The binding site on large ribosomal subunit protein uL24 from the Parcubacteria group poses a mixed chemical problem: exposed hydrophobic side chains lie among lysines, arginines and glutamates, and a binder has to accommodate both kinds. Every structure and binding effect described here is a computer prediction, with nothing measured.

Target sequence: MNFRKGDRIKMMTGSDRGKAGAVLAAFPKERRIVAEGINVKKKHMRPRKQGQKGELVRMPMPFPASRAALVCGTCDKPTRVGRQSTEGGKARVCKKCGSTL

Starting 82-residue minibinder: QRKRRKLKKYYRQFKYELEDGDFTLDELKELFDKIYKEIKELNLKYKDLERLKKELKEKGIDEDDPLFYAIMMILIESIIFQ

Backbone model:
Amino acid sequence: MNFRKGDRIKMMTGSDRGKAGAVLAAFPKERRIVAEGINVKKKHMRPRKQGQKGELVRMPMPFPASRAALVCGTCDKPTRVGRQSTEGGKARVCKKCGSTL
Amino acid sequence: QRKRRKLKKYYRQFKYELEDGDFTLDELKELFDKIYKEIKELNLKYKDLERLKKELKEKGIDEDDPLFYAIMMILIESIIFQ
Repeated sequence: MNFRKGDRIKMMTGSDRGKAGAVLAAFPKERRIVAEGINVKKKHMRPRKQGQKGELVRMPMPFPASRAALVCGTCDKPTRVGRQSTEGGKARVCKKCGSTL
Repeated sequence: QRKRRKLKKYYRQFKYELEDGDFTLDELKELFDKIYKEIKELNLKYKDLERLKKELKEKGIDEDDPLFYAIMMILIESIIFQ
């Protein structure tokens, strides 16, 4: 899994196909991510105080990382991640345009 | 001795409320606090939880936001079932 917090992603499969968002958290060992606006469940939050209505909340839930592709900030397209050796180690690069990710 | 039995019980209720049930923030916080206490007492990877909590707070997501608990659930599951 090549996703990091702050990456832009686009959903390639599932009910959210075509939606894009920023990664909020990435869990490489679990192969899951959480992203803004993706896999959002609507939940009712019960009122705590007399006279208040319950609240509908929107909760982006974790989903398998395999459903998403990284969006390159340079070419603005879903891309595969390449690796390139640099003086400071390996960098992620866009396989479509070669930009550093 | 199954020292993780209580921790797993709390986690199952926490997951149910987030995924399928209705909840109040107080209920989620109470369950989260119980889970966190058990993780610390069992000397599991509680520092990973502290780090994630700090990162979420920096993005404006704290314990008053239901999203906090949904994100924390993934790491908690990993810690419990490693």

Each variant is built on and compared with the parent, the best design so far. Mutations are always in the binder.

K59S shortens a helix 3 lysine that only grazes target Leu24. Predicted binding is improved, and the variant becomes the parent. Ser59 hydrogen-bonds to target Lys5, so the gain probably comes from offering that lysine a partner in place of another positive charge.

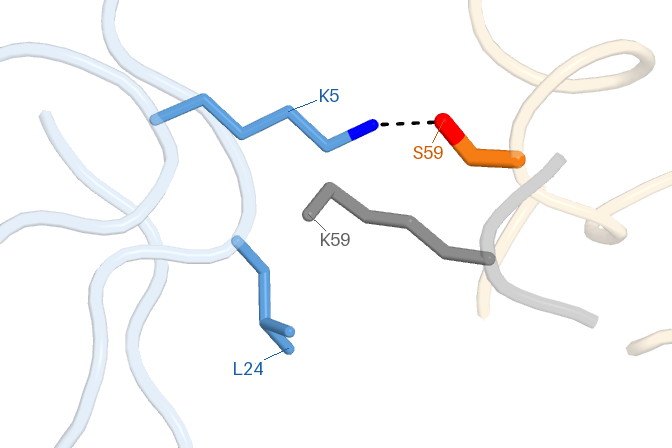
K59S near target Lys5 and Leu24, with the old side chain gray, the new one orange and target residues blue. Dashes in these pictures mark polar contacts in a single prediction; the description keeps to bonds found in a majority of the models.

In helix 4, L75K replaces a leucine in marginal contact with target Phe27 and Glu30. The ranking is essentially unchanged, and the parent stays. Lys75 forms a salt bridge with Glu30, but an exposed ion pair may barely repay the cost of displacing water.

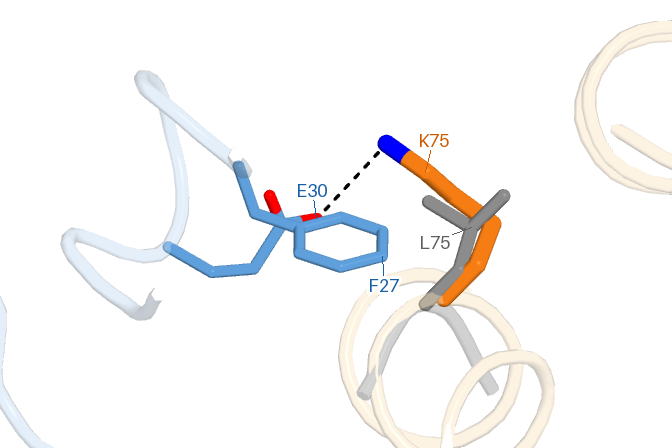
L75K with target Phe27 and Glu30.

L67K changes a helix 4 leucine that rests on target Pro60. It comes out ahead in the prediction and is kept. Lys67 reaches target Leu24 as well as Pro60, suggesting that its long hydrocarbon stem bridges them while the charge stays solvated. Binder Asp22 and Ile71 gain packing on target His44 and Val34, respectively, though binder Phe23 loses target Met59.

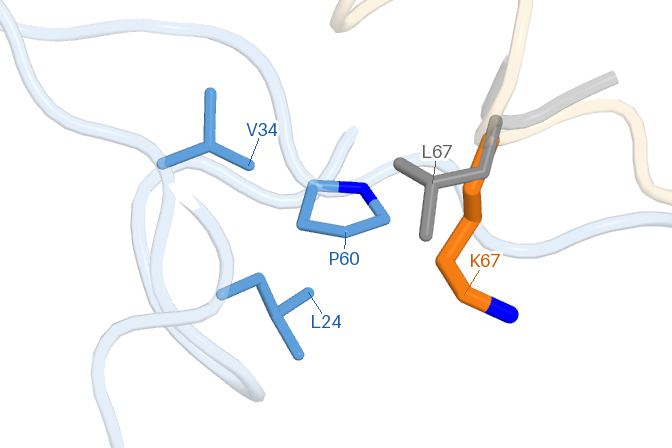
L67K with target Leu24, Val34 and Pro60.

Thr24, in the binder loop between helices 1 and 2, lies against target Arg46, and T24W enlarges it. This variant ranks far lower and is dropped. The tryptophan covers target Arg46 and Pro47, but Arg46 loses its backbone hydrogen bond with binder Asp22 and its salt bridge with binder Glu27. The bulky ring seems to disrupt the polar network around the arginine.

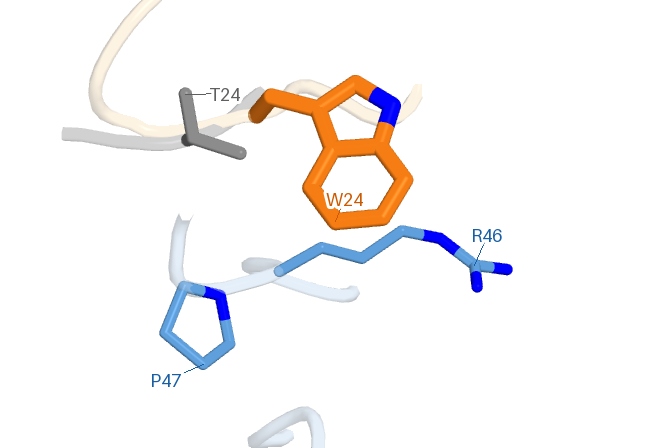
T24W with target Arg46 and Pro47.

D64N neutralizes a loop aspartate that has no lasting contact with the target. Predicted binding is about the same, so Asp64 remains. The asparagine finds no steady partner either, and the charge here appears to matter little.

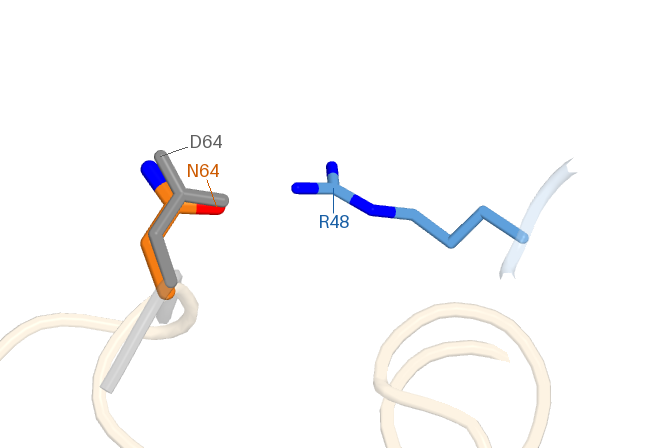
D64N with target Arg48.

E17L and L18V arrive together in helix 1, where Glu17 brushes target Lys43 and the Leu18 backbone hydrogen-bonds to it. The pair is superior by the score, and both are carried forward. Now the Leu17 backbone bonds to Lys43, Val18 packs against target Met61, and binder Asp20 gains a salt bridge with target Lys41. The helix end may sit more snugly, although neither mutation can be credited alone.

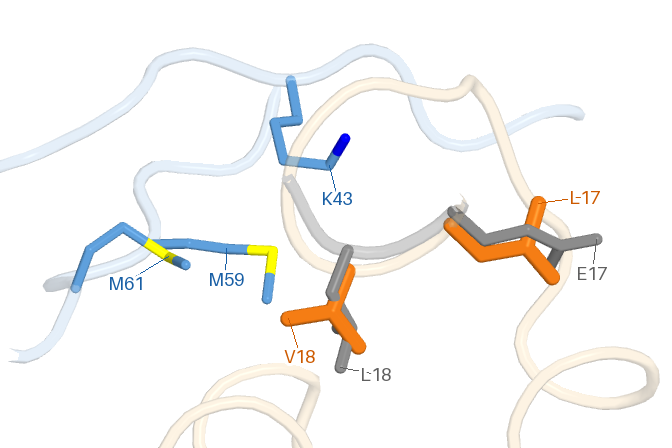
E17L and L18V with target Lys43, Met59 and Met61.

F23M alters a loop residue that nestles among target Lys43, Met45, Val57 and Met59 and pairs backbone to backbone with Arg46. The mutation is expected to hurt and is discarded. Methionine keeps most of these contacts but loses Val57, while binder Asp22 leaves target His44. A flexible chain probably fills this space less well than a flat ring.

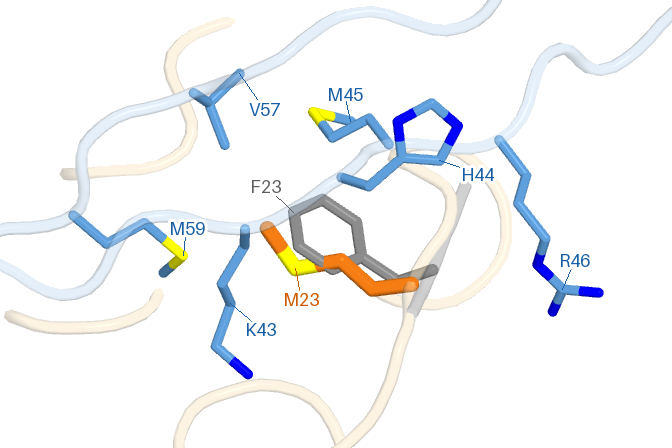
F23M with target Lys43, His44, Met45, Arg46, Val57 and Met59.

Ile71 of helix 4 sits on target Phe27 and Val34, and I71F makes it aromatic. Predicted binding is reduced, so isoleucine stays. The ring adds contact with target Ala25, but binder Lys67 comes off target Leu24, hinting that this shape fits poorly and unsettles its neighbors.

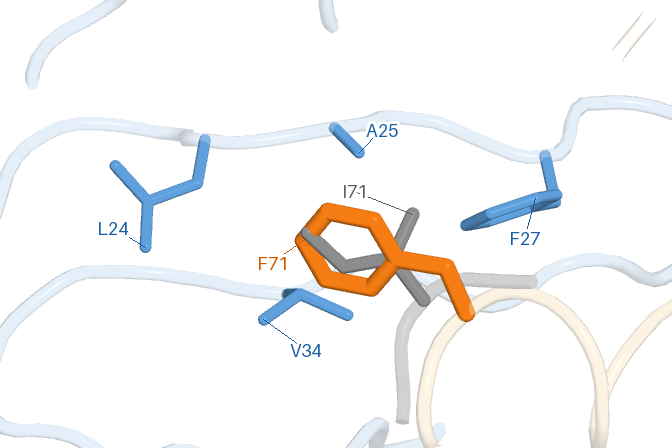
I71F with target Leu24, Ala25, Phe27 and Val34.

The next variant combines V18E, at the valine against target Met61, with S59Y, at the serine bonded to target Lys5. It falls far behind in the prediction and is rejected. The complex cannot be modelled with confidence, so its contacts are unknown. A charge beside Met61 or a large ring beside Lys5 could be responsible, and the two cannot be separated.

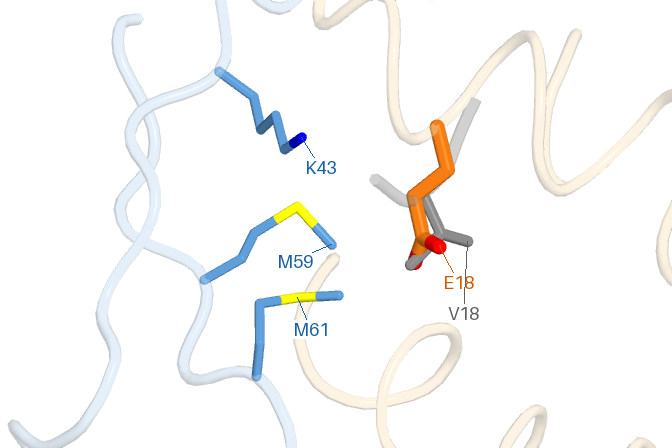
V18E with target Lys43, Met59 and Met61.

I71L swaps the isoleucine on target Phe27 and Val34 for its isomer. The variant ranks much lower, leaving the parent in place. Leucine touches the same residues, so the contacts do not explain the drop. Together with I71F, it suggests a need for isoleucine's particular branched shape.

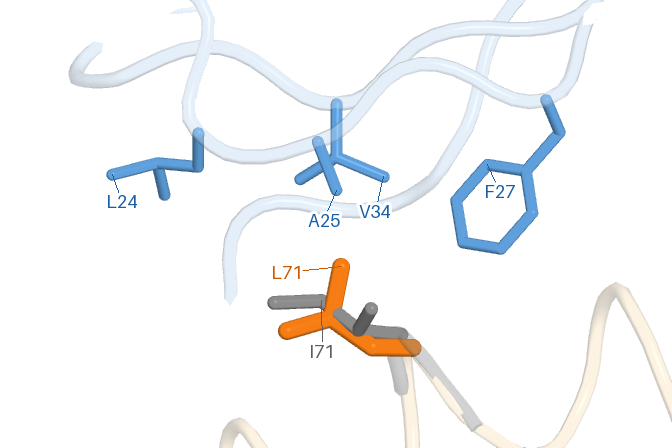
I71L with target Leu24, Ala25, Phe27 and Val34.

S78Q lengthens a helix 4 serine that both packs against and hydrogen-bonds to target Glu30. It is inferior by the score and is set aside. Glutamine lies along target Lys29 and Glu30 without making the hydrogen bond, likely because its polar end overshoots the carboxylate.

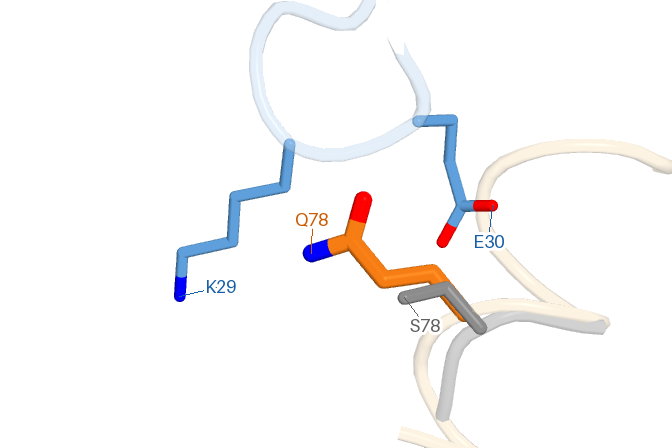
S78Q with target Lys29 and Glu30.

I74V trims a methyl group from a helix 4 residue in contact with target Phe27, Glu30 and Pro62. The change is expected to help and joins the parent. Valine retains those partners and adds target Arg32, perhaps because the smaller side chain lets the helix settle closer.

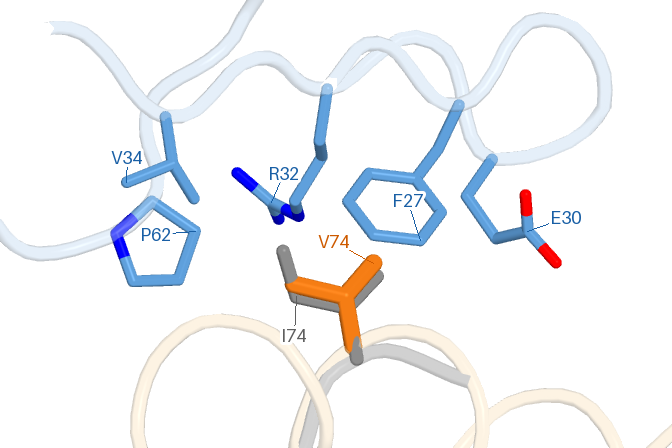
I74V with target Phe27, Glu30, Arg32, Val34 and Pro62.

Ala70, also in helix 4, skims the target stretch from Met59 to Pro62, and A70R gives it a long, charged side chain. The variant ranks lower and is not kept. Arginine packs on target Met59, Met61 and Pro62, but binder Val18 and Glu19 lose Met61, and Val18 also loses its backbone bond to target Lys43. The arginine apparently competes with helix 1 for this surface.

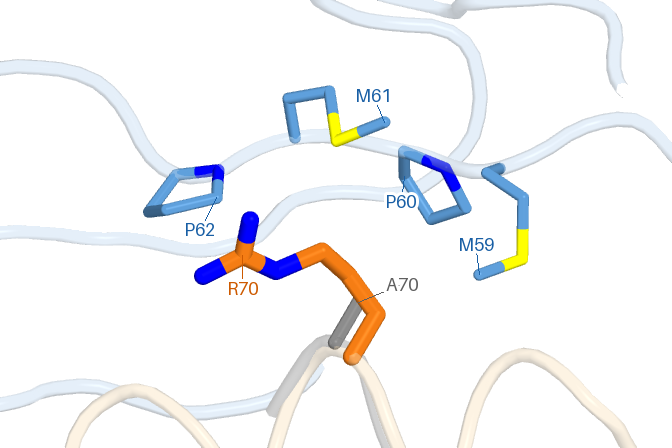
A70R with target Met59, Pro60, Met61 and Pro62.

D20N removes the helix 1 charge that pairs with target Lys41. Predicted binding holds roughly level, and the parent is retained. Asparagine makes only glancing contact with target Lys41 and Lys43, implying that the salt bridge contributes little.

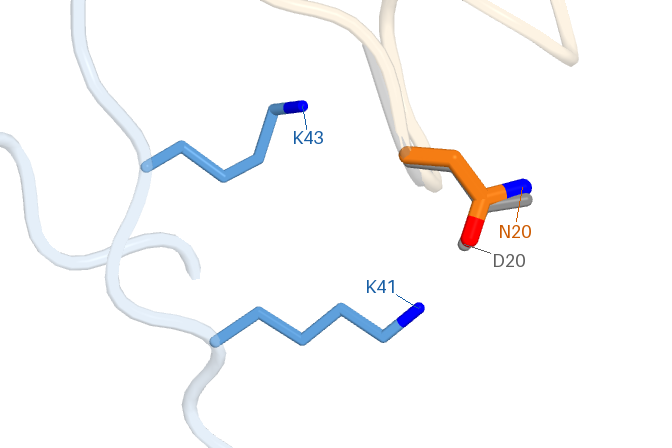
D20N with target Lys41 and Lys43.

V18S puts a small polar residue where valine packs against target Met61 and bonds through its backbone to target Lys43. Predicted binding is sharply reduced, so valine remains. Serine hardly reaches either residue; binder Glu19 also loses Met61, and binder Met73 loses target Pro62. A nonpolar side chain here seems to hold the surrounding interface together.

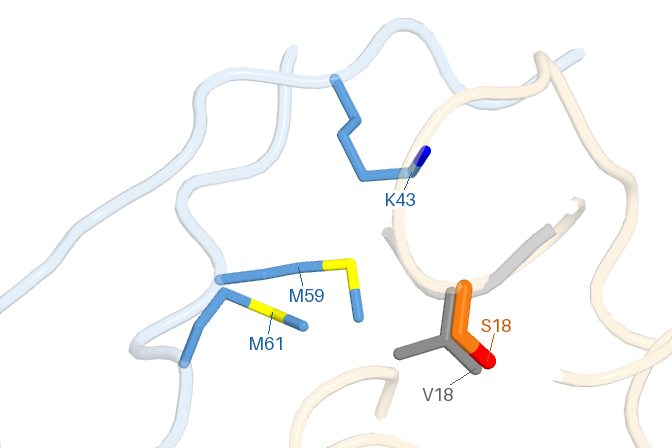
V18S with target Lys43, Met59 and Met61.

D20E extends the aspartate paired with target Lys41 by one carbon. The variant ranks alongside the parent and is not adopted. Glutamate preserves the salt bridge, consistent with a tolerant position facing a flexible lysine.

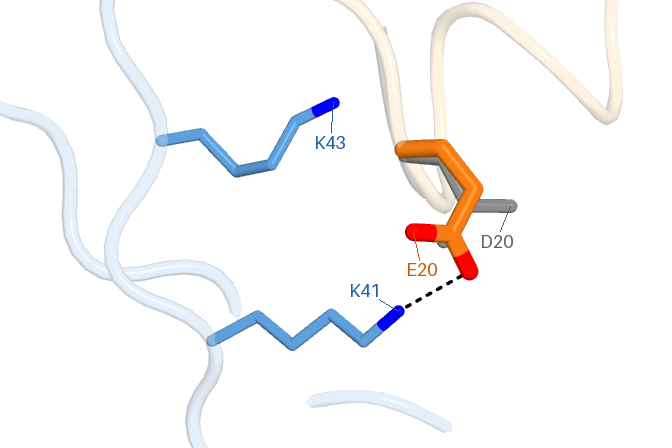
D20E with target Lys41 and Lys43.

In helix 2, L25I changes the branching of a leucine lying on target Met45. The prediction shows no real difference, and Leu25 stays. Isoleucine covers Met45 too, whose pliable side chain can presumably adapt to either shape.

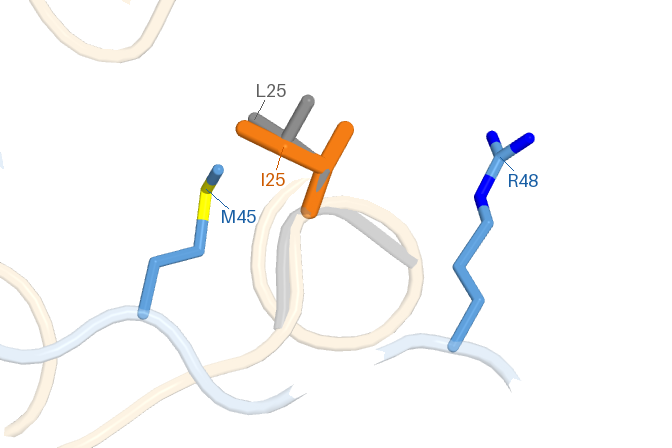
L25I with target Met45 and Arg48.

F23V and I71K are made together, replacing the ring against target Lys43, Met45 and Met59 and the isoleucine on target Phe27 and Val34. The pair comes out far behind in the prediction, and neither is kept. Val23 holds the backbone bond to target Arg46 but packs only on Met45, while Lys71 trades Phe27 for target Ala25. Binder Val18 and Glu19 also lose target Met61. Poorer hydrophobic packing is the likely cause, though each mutation's share is unknown.

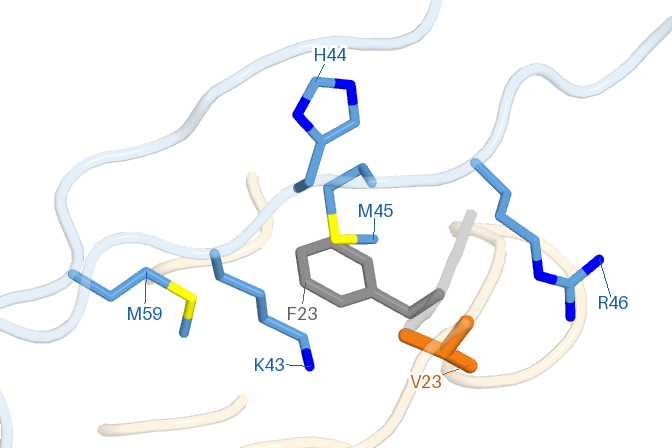
F23V with target Lys43, His44, Met45, Arg46 and Met59.

L75I revisits the leucine at the fringe of target Phe27 and Glu30. Predicted binding is effectively unchanged, and the parent stands. Isoleucine is just as peripheral, which, together with L75K, suggests that little depends on this side chain.

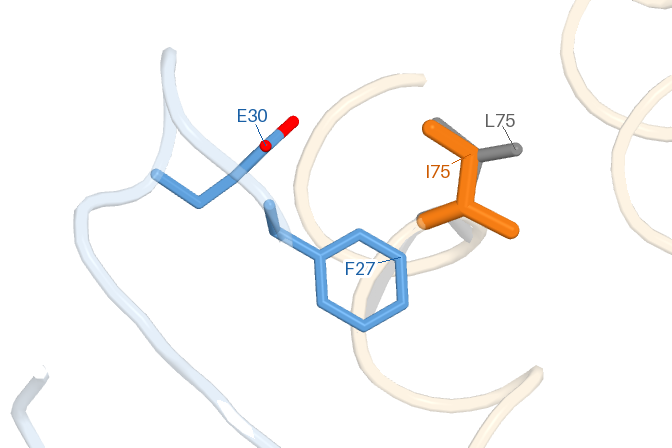
L75I with target Phe27 and Glu30.

The best design overall carries E17L, L18V, K59S, L67K and I74V. It ranks far higher than the start, and its interface is predicted with confidence.

Final sequence: QRKRRKLKKYYRQFKYLVEDGDFTLDELKELFDKIYKEIKELNLKYKDLERLKKELKESGIDEDDPKFYAIMMVLIESIIFQ

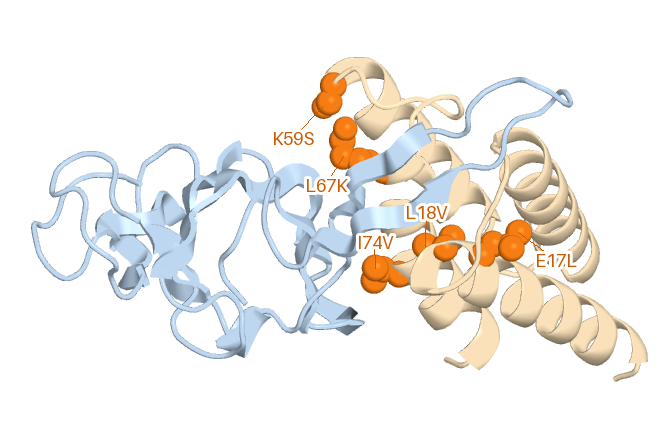
The final complex, with the target pale blue, the binder pale orange and side chains that differ from the start as orange spheres.

For this target, the predictions favor closely fitted hydrophobic groups at the center of the interface. These are binder Val18 against target Met61, the Phe23 ring against target Lys43, Met45 and Met59, and Ile71 and Val74 around target Phe27. Binder Lys67 suits the span between target Leu24 and Pro60. Short hydrogen-bonding side chains are preferred at the edges, with Ser59 facing target Lys5 and Ser78 facing target Glu30. The binder's backbone bonds to target Lys43 and Arg46 appear worth preserving, whereas binder positions 20, 25, 64 and 75 tolerate the substitutions tried.

The predictions disfavor bulk at binder positions 24 and 70, a polar residue at 18, loss of the ring at 23, a longer chain at 78, and even a conservative replacement of Ile71. Adding or removing an exposed salt bridge makes little predicted difference in the cases tried, and extra contact tends not to pay when it displaces neighboring residues.